The target is a MarR-type helix-turn-helix protein from Actinomycetes, a member of a family of bacterial transcription regulators. The site is mostly helical, with some loop surface, and the binder is a 113-residue nanobody.

Target sequence: MSTEPDPATSAWMSMRRLVLELHDRRAAVSEETGMSYLRVKALHRLMAGPLPMRELSAALMTDAPYTTVMVDDLEKRGLATRKVNPSDRRSKLVEITPAGRGVARKAEQVQSAPPTAIAALSQKDLATLERTLRRLVDDTAP

Starting nanobody: QVQLVESGGGLVQPGRSLRLSCAASGYAFYLFPRAWYRQAPGKQRELVASITSTYSAYYADSVKGRFTISRDNGKNTVYLQMNSLKPEDTAVYYCNVPWLDYWGQGTQVTVSS

Modelled complex:
């Protein structure tokens, strides 16, 4: 095995540096919304429809007690509600509110703004980069 | 610049099937959830089905077991397979990108004897 980083390792390390160090949007999203990034992730997931508490916990990779605290806070803020689950009366469905949709969309605007360095790439380089990343996302989706 | 175009609607008899398509242009939505809503005359628009970028699907209770949402990211297209159609499914069907609030113009589905 070579002791030099191969191009795949270099590309992976560069992506980590870009997303986590140079252009980390999580702090900006929390500042814009006044709440934790995990709460914003919950709202984004609920944009795709109501979820039982356990499925929301799984989607956020967090535990049930913490999910309960988070949903209580979202309800207090008027961003989500609980309703009866017609399929399982022992659990509630968590549903995003219109106000919650507004917050989630504002957060998405902050998150999706490309760094200047990416926006400044040539059209050819952008097309190649986007196509390659899309293939990687499709091939390695869990 | 962004366009969502639905197709595949029509008039069918109860118990038959239709497949709706929603082709997106102007932006590649493979990282975004995609959704189908419907609106019957005199009623509010309701969420019918959605699919996340990781292929988790949600279905309204009224369509569970009969409808299937799927996506083809290579074609930037989301589908709604509608089986065992009932008169109650009669509506204009809209595709939507929930995170960005983009909507298509809709396609009419009519289920009638």
């Amino acid at each position: 095995m070579s002791t030099e980083p191969d191009p795949a390792t270099s590309a992976w390390m560069s992506m980590r540096r870009l997303v986590l160090e140079l252009h980390d949007r999580r702090a900006a999203v929390s500042e814009e919304t006044g709440m934790s990034y995990l709460r914003v992730k919950a709202l984004h997931r609920l944009m795709a429809g109501p979820l039982p508490m356990r499925e929301l916990s799984a989607a956020l990779m967090t535990d049930a007690p913490y999910t309960t605290v988070m949903v209580d806070d979202l309800e207090k803020r008027g961003l989500a509600t609980r309703k009866v689950n017609p399929s399982d009366r022992r659990s509630k469905l968590v549903e995003i509110t219109p106000a919650g949709r507004g917050v989630a969309r504002k957060a998405e605007q902050v998150q999706s703004a490309p760094p200047t360095a990416i926006a400044a790439l040539s059209q050819k380089d952008l097309a190649t980069l986007e196509r390659t990343l899309r293939r990687l996302v499709d091939d390695t989706a869990p | 610049q962004v366009q969502l175009v639905e197709s595949g609607g029509g008039l069918v008899q109860p118990g038959r099937s239709l497949r709706l398509s929603c082709a997106a242009s102007g932006y590649a939505f493979y990282l975004f959830p995609r959704a189908w809503y419907r609106q019957a005359p005199g009623k509010q628009r309701e969420l019918v089905a959605s699919i996340t970028s990781t292929y988790s699907a949600y279905y309204a209770d009224s369509v569970k077991g009969r409808f299937t949402i799927s996506r083809d990211n290579g074609k930037n297209t989301v589908y709604l397979q509608m089986n065992s159609l009932k008169p109650e499914d009669t509506a204009v069907y809209y595709c939507n990108v929930p995170w960005l609030d983009y909507w298509g113009q809709g396609t009419q589905v009519t289920v009638s004897s």

Numbering runs sequentially along each chain, without an antibody scheme. Every structure and binding outcome here comes from computation rather than experiment.

Initially, the binder's CDR1 loop rests Tyr30 and Leu31 on the target helix bearing Arg134 and Val137. In CDR2, Ser50 and Tyr58 cover target Ala48 through Pro50. In CDR3, Pro98, Trp99 and Asp101 meet target His44, Met47, Arg105 and Glu108. All mutations are in the binder.

## Candidate 1

Against the starting design, the Y30W, L31Y, S56Y, Y58L variant loses heavily on predicted affinity. It enlarges both residues touching target Val137 and removes the ring lying on target Gly49 and Pro50. Either change could spoil the fit, but no reliable bound structure emerges.

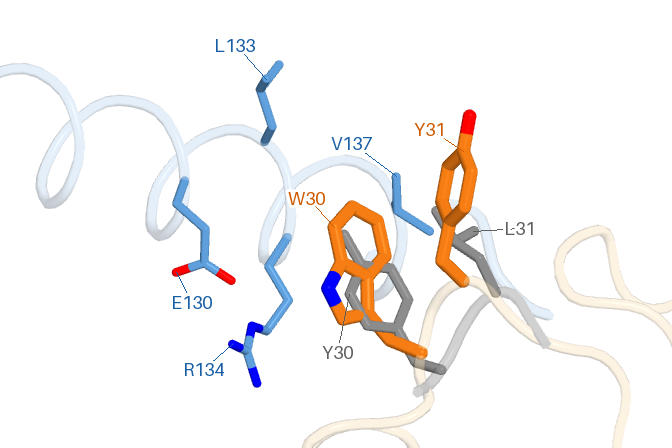
Y30W and L31Y near target Arg134 and Val137, with old side chains gray, new ones orange and target residues blue. Here and below, any dashes link polar atoms that lie close in one sampled model; the discussion ignores those that don't recur across predictions.

## Candidate 2

After P98L, L100F and D101S, the binder shows a loss in predicted affinity. Leu98 reaches target Ala48 as well as Met47, and the backbone hydrogen bond to target Arg105 passes from position 98 to Phe100. Neutral Ser101 cannot keep aspartate's salt bridge to that arginine, which may outweigh the added packing.

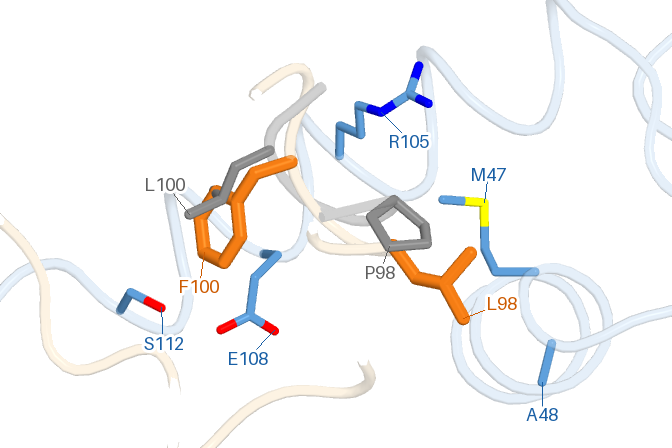
P98L and L100F beside target Met47, Ala48, Arg105 and Glu108.

## Candidate 3

The Y30L, S50T, P98F, L100W mutant looks like a large step backward in the prediction. Tyr30's ring on target Arg134 and Val137 is gone, and CDR3 gains considerable bulk. The new contacts are too uncertain to single out a cause.

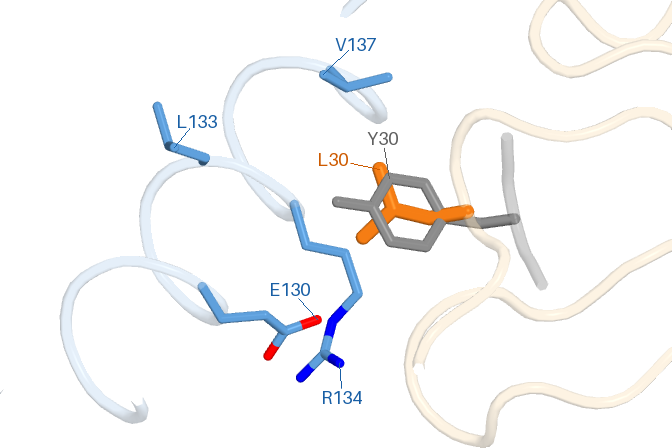
Y30L facing target Arg134 and Val137.

## Candidate 4

With Y30R, F32W and P98L, the binder is expected to bind less strongly. Arg30 gains a salt bridge to target Asp138, Trp32 hydrogen-bonds to target Glu108, and Leu98 again reaches target Ala48. However, a positive charge now replaces the ring against target Arg134, and repulsion may outweigh those gains.

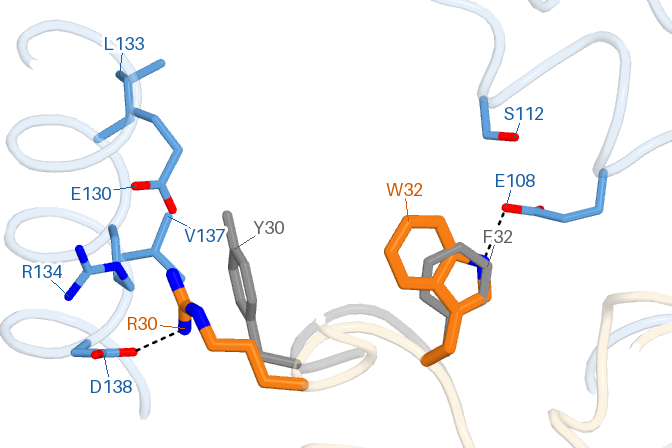
Y30R and F32W with target Glu108, Arg134 and Asp138.

## Candidate 5

The variant is Y58S, L100F, D101N, and computed affinity falls far below the running best. Serine is too small to cover target Gly49 and Pro50 as Tyr58 does, and asparagine lacks the charge that pairs with target Arg105. Both are plausible costs, though the binder's placement is unresolved.

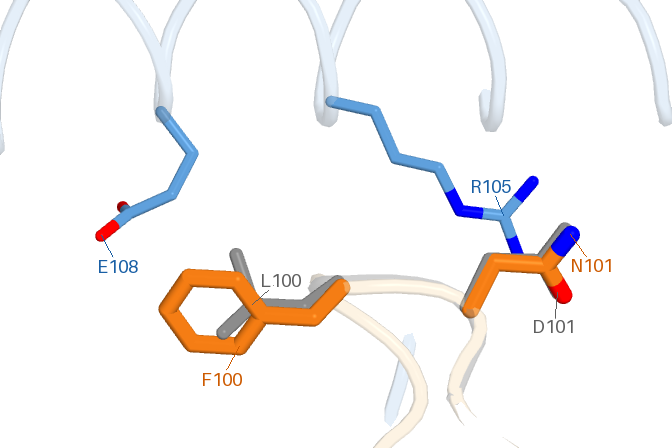
L100F and D101N, laid onto the earlier design's pose, near target Arg105 and Glu108.

## Candidate 6

Should Y30S, S50Y and P98G be adopted, the target is predicted to be held far more weakly. No dependable complex is found. Small Ser50 hydrogen-bonds to the backbone of target Ala48, where tyrosine may not fit, while the other mutations strip away side-chain surface used against target Val137 and Met47.

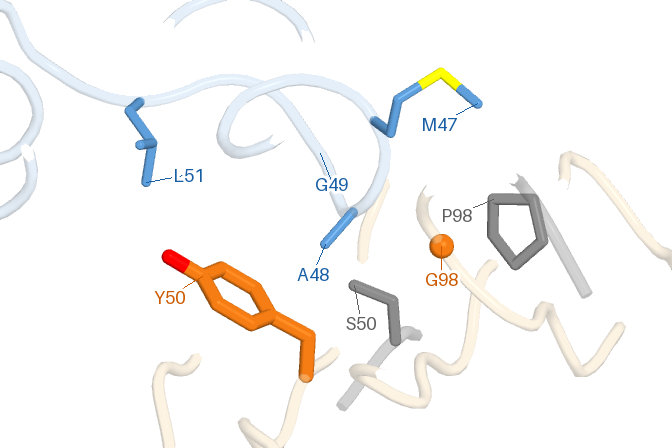
S50Y and P98G around target Met47, Ala48 and Gly49.

## Candidate 7

Against the running best, the A28E, F32Q, P98Q variant loses badly on modelled affinity. Ala28 and Phe32 only graze the target, whereas Pro98 lies on target Met47. Polar glutamine may suit that hydrophobic contact poorly, but there is no trustworthy structure to check.

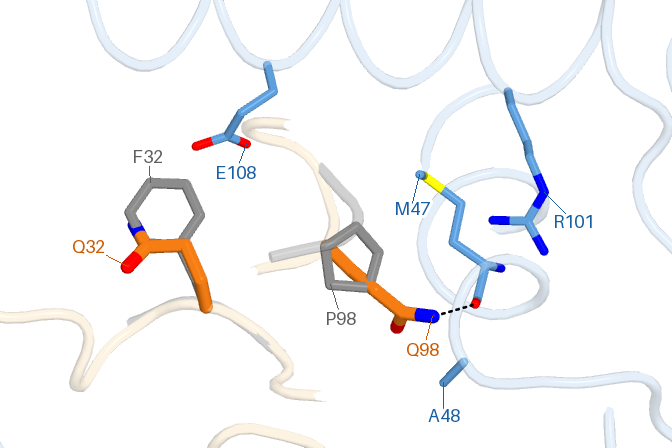
P98Q and F32Q near target Met47, Ala48 and Glu108.

## Candidate 8

After A28R, P33Y and P98F, the binder shows a steep loss in predicted affinity. Two prolines near target Met47 and Ala48 become aromatic, and a positive charge appears near target Arg134. Crowding, altered loop shape and repulsion are all possible, since the resulting arrangement is uncertain.

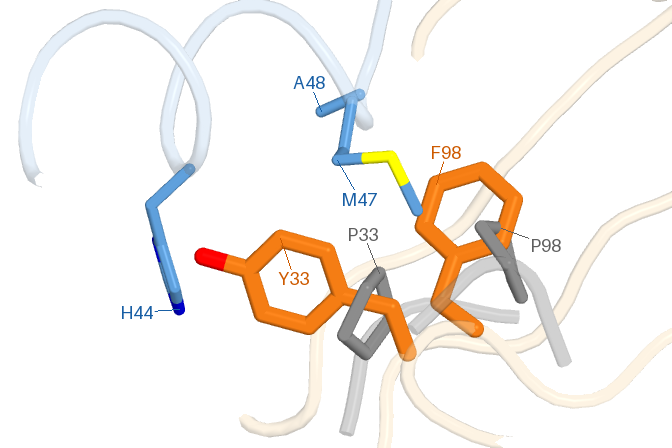
P98F and P33Y beside target His44, Met47 and Ala48.

## Candidate 9

As modelled, the Y30S, L31Y, S56F mutant looks like a major setback. Both residues resting on target Val137 are replaced, probably disturbing that packing, and the binder cannot be placed with confidence. The starting design remains the running best.

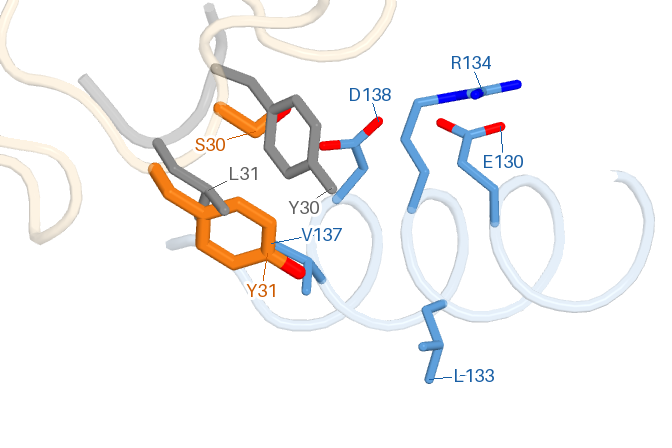
Y30S and L31Y opposite target Arg134 and Val137.

## Candidate 10

Given P33Y, P98I and W99F, the binder is predicted to bind more strongly. Where Pro33 only brushes target Ala48, Tyr33 packs against target His44, Met47 and Ala48 and hydrogen-bonds to the histidine. Ile98 keeps the contact with target Met47, while Phe99 keeps tryptophan's packing partners and adds target Ala104.

Positions 98 and 99 give up their hydrogen bonds, so fuller packing probably compensates. P33Y also appears in candidate 8, which suggests that its value depends on the accompanying mutations. All three mutations carry forward.

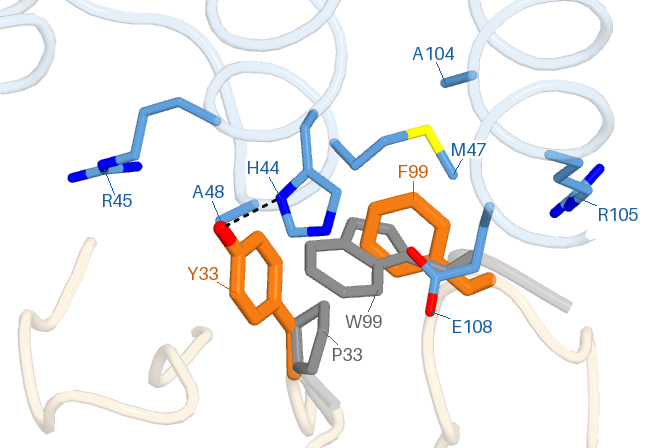
W99F and P33Y among target His44, Met47, Ala48 and Ala104.

## Candidate 11

The variant is Y30K, L31R, S50W, Y58L, and expected affinity drops sharply. In the running best, Tyr30 hydrogen-bonds to target Glu130 and lies against target Arg134. Two positive charges near that arginine may be unwelcome, as may tryptophan in Ser50's place, though no clear binding mode confirms this.

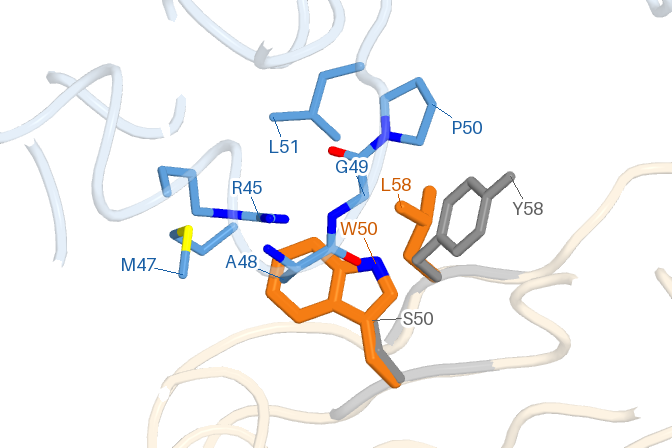
S50W and Y58L, laid onto the earlier design's pose, near target Ala48, Gly49 and Pro50.

## Candidate 12

Should L31I, Y33M, S50F and Y58W be adopted, the modelled grip is far weaker. Met33 and Phe50 lack the hydroxyls that bond to target His44 and the backbone of target Ala48. Those losses may matter, but the replacement contacts cannot be assigned.

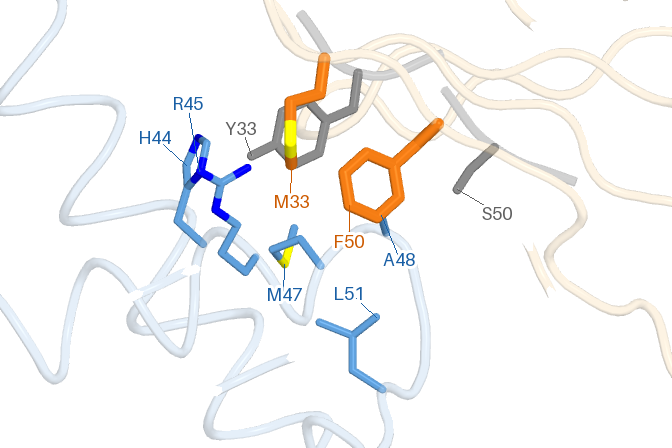
Y33M and S50F next to target His44, Met47 and Ala48.

## Candidate 13

Against the running best, the L31M, Y33H, I98L, F99D variant loses by a wide margin on predicted affinity. His33 and Asp99 both hydrogen-bond to target His44, but neither retains the packing on target Met47. Asp99 also sets a negative charge beside target Glu108. Hydrogen bonds seem unable to repay lost hydrophobic contact and added repulsion.

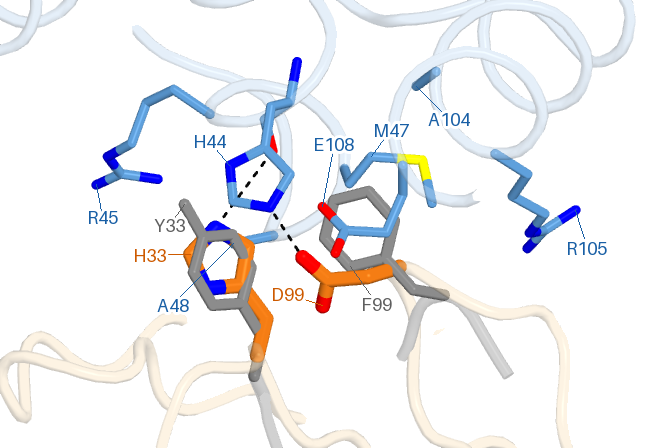
F99D and Y33H with target His44, Met47 and Glu108.

## Candidate 14

After A28N, Y30V, Y58L and I98Y, the binder shows a large loss in computed affinity. The rings on target Arg134 and Pro50 give way to smaller aliphatic groups, and a bulky ring replaces isoleucine at target Met47. Poorer shape matching is plausible, although no convincing docked structure results.

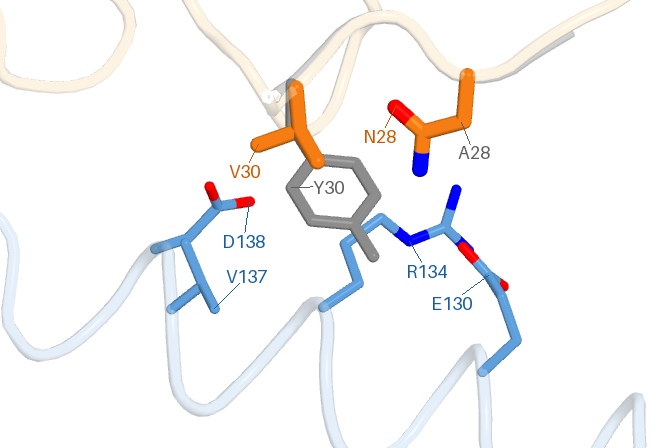
Y30V and A28N, laid onto the earlier design's pose, near target Glu130, Arg134 and Val137.

## Candidate 15

The T54D, S56A, A57T mutant looks like an improvement in the prediction. Before and after, position 54 only skims target Pro142, position 56 skims target Arg45, and position 57 has no lasting contact. The contacts do not explain the gain. These mutations join the running best.

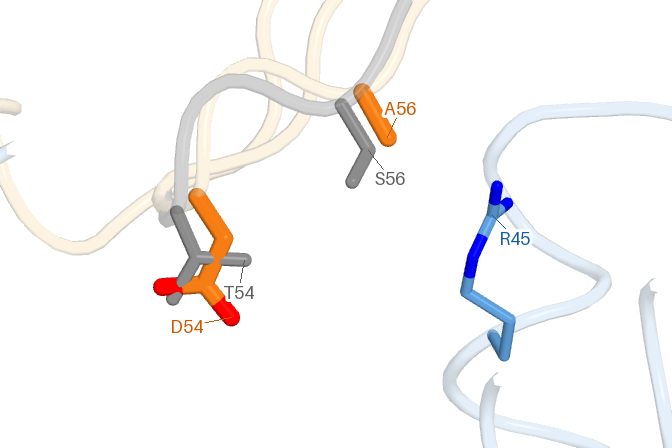
T54D and S56A with target Arg45.

## Candidate 16

With I98G, F99W and L100P, the binder is expected to bind much less strongly. Gly98 hardly reaches target Met47, and Trp99 leaves target His44, Met47 and Ala104 to lie along target Arg105, Glu108 and Gln109. Tyr33 also loses target His44, although Asp101 regains its salt bridge to target Arg105. Since tryptophan fits at 99 in the starting design, the neighbouring glycine and proline may be reshaping the loop.

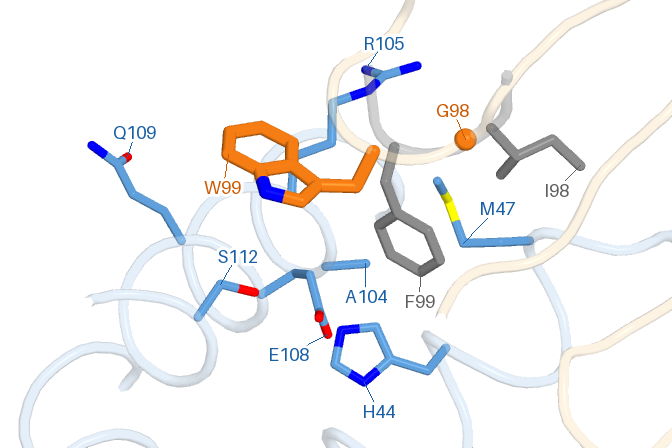
F99W and I98G among target His44, Met47, Arg105 and Glu108.

## Candidate 17

The variant is A28G, F32Q, Y55R, F99M, and predicted affinity rises above the running best. Flexible, nonpolar Met99 keeps phenylalanine's contacts with target His44, Met47, Ala104 and Glu108. Gly28 and Gln32 make little or no contact, and Arg55 drops tyrosine's packing on target Pro142.

Meanwhile, target Arg105 recovers its hydrogen bond with the Ile98 backbone and its salt bridge with Asp101. That may explain the gain, though no single mutation can be credited. All four are kept.

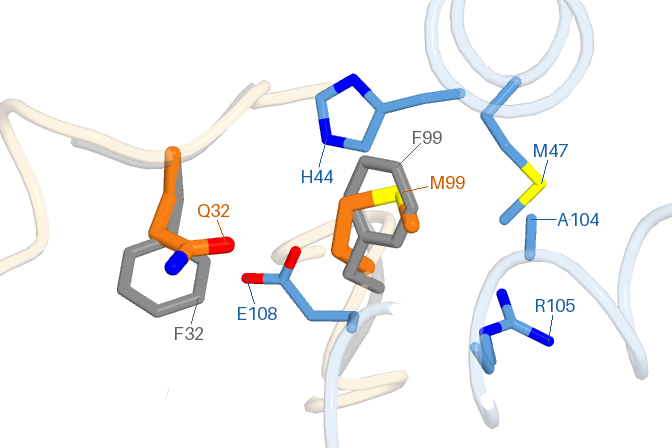
F99M and F32Q beside target His44, Met47, Arg105 and Glu108.

## What the target wants

Candidate 17 is the best design overall, with predicted binding far better than the start. It carries A28G, F32Q, P33Y, T54D, Y55R, S56A, A57T, P98I and W99M.

Final sequence: QVQLVESGGGLVQPGRSLRLSCAASGYGFYLQYRAWYRQAPGKQRELVASITSDRATYYADSVKGRFTISRDNGKNTVYLQMNSLKPEDTAVYYCNVIMLDYWGQGTQVTVSS

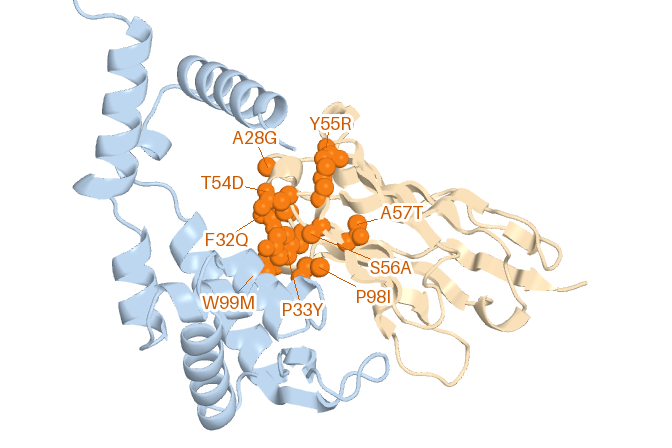
The final complex, with the target pale blue, the binder pale orange and side chains that differ from the start as orange spheres.

The predictions favor hydrophobic cover around target His44, Met47 and Ala48: a hydrogen-bonding tyrosine at binder position 33, isoleucine at 98, and methionine or phenylalanine at 99. Alongside, acidic Asp101 pairs with target Arg105. They also favor keeping Tyr30 on target Arg134 and Val137, small polar Ser50 at target Ala48, and Tyr58 on target Gly49 and Pro50. Every candidate that changes one of those three fares worse, though always with other mutations present.

The same predictions argue against positive charge beside target Arg134, negative charge beside target Glu108, and glycine and proline together flanking binder position 99.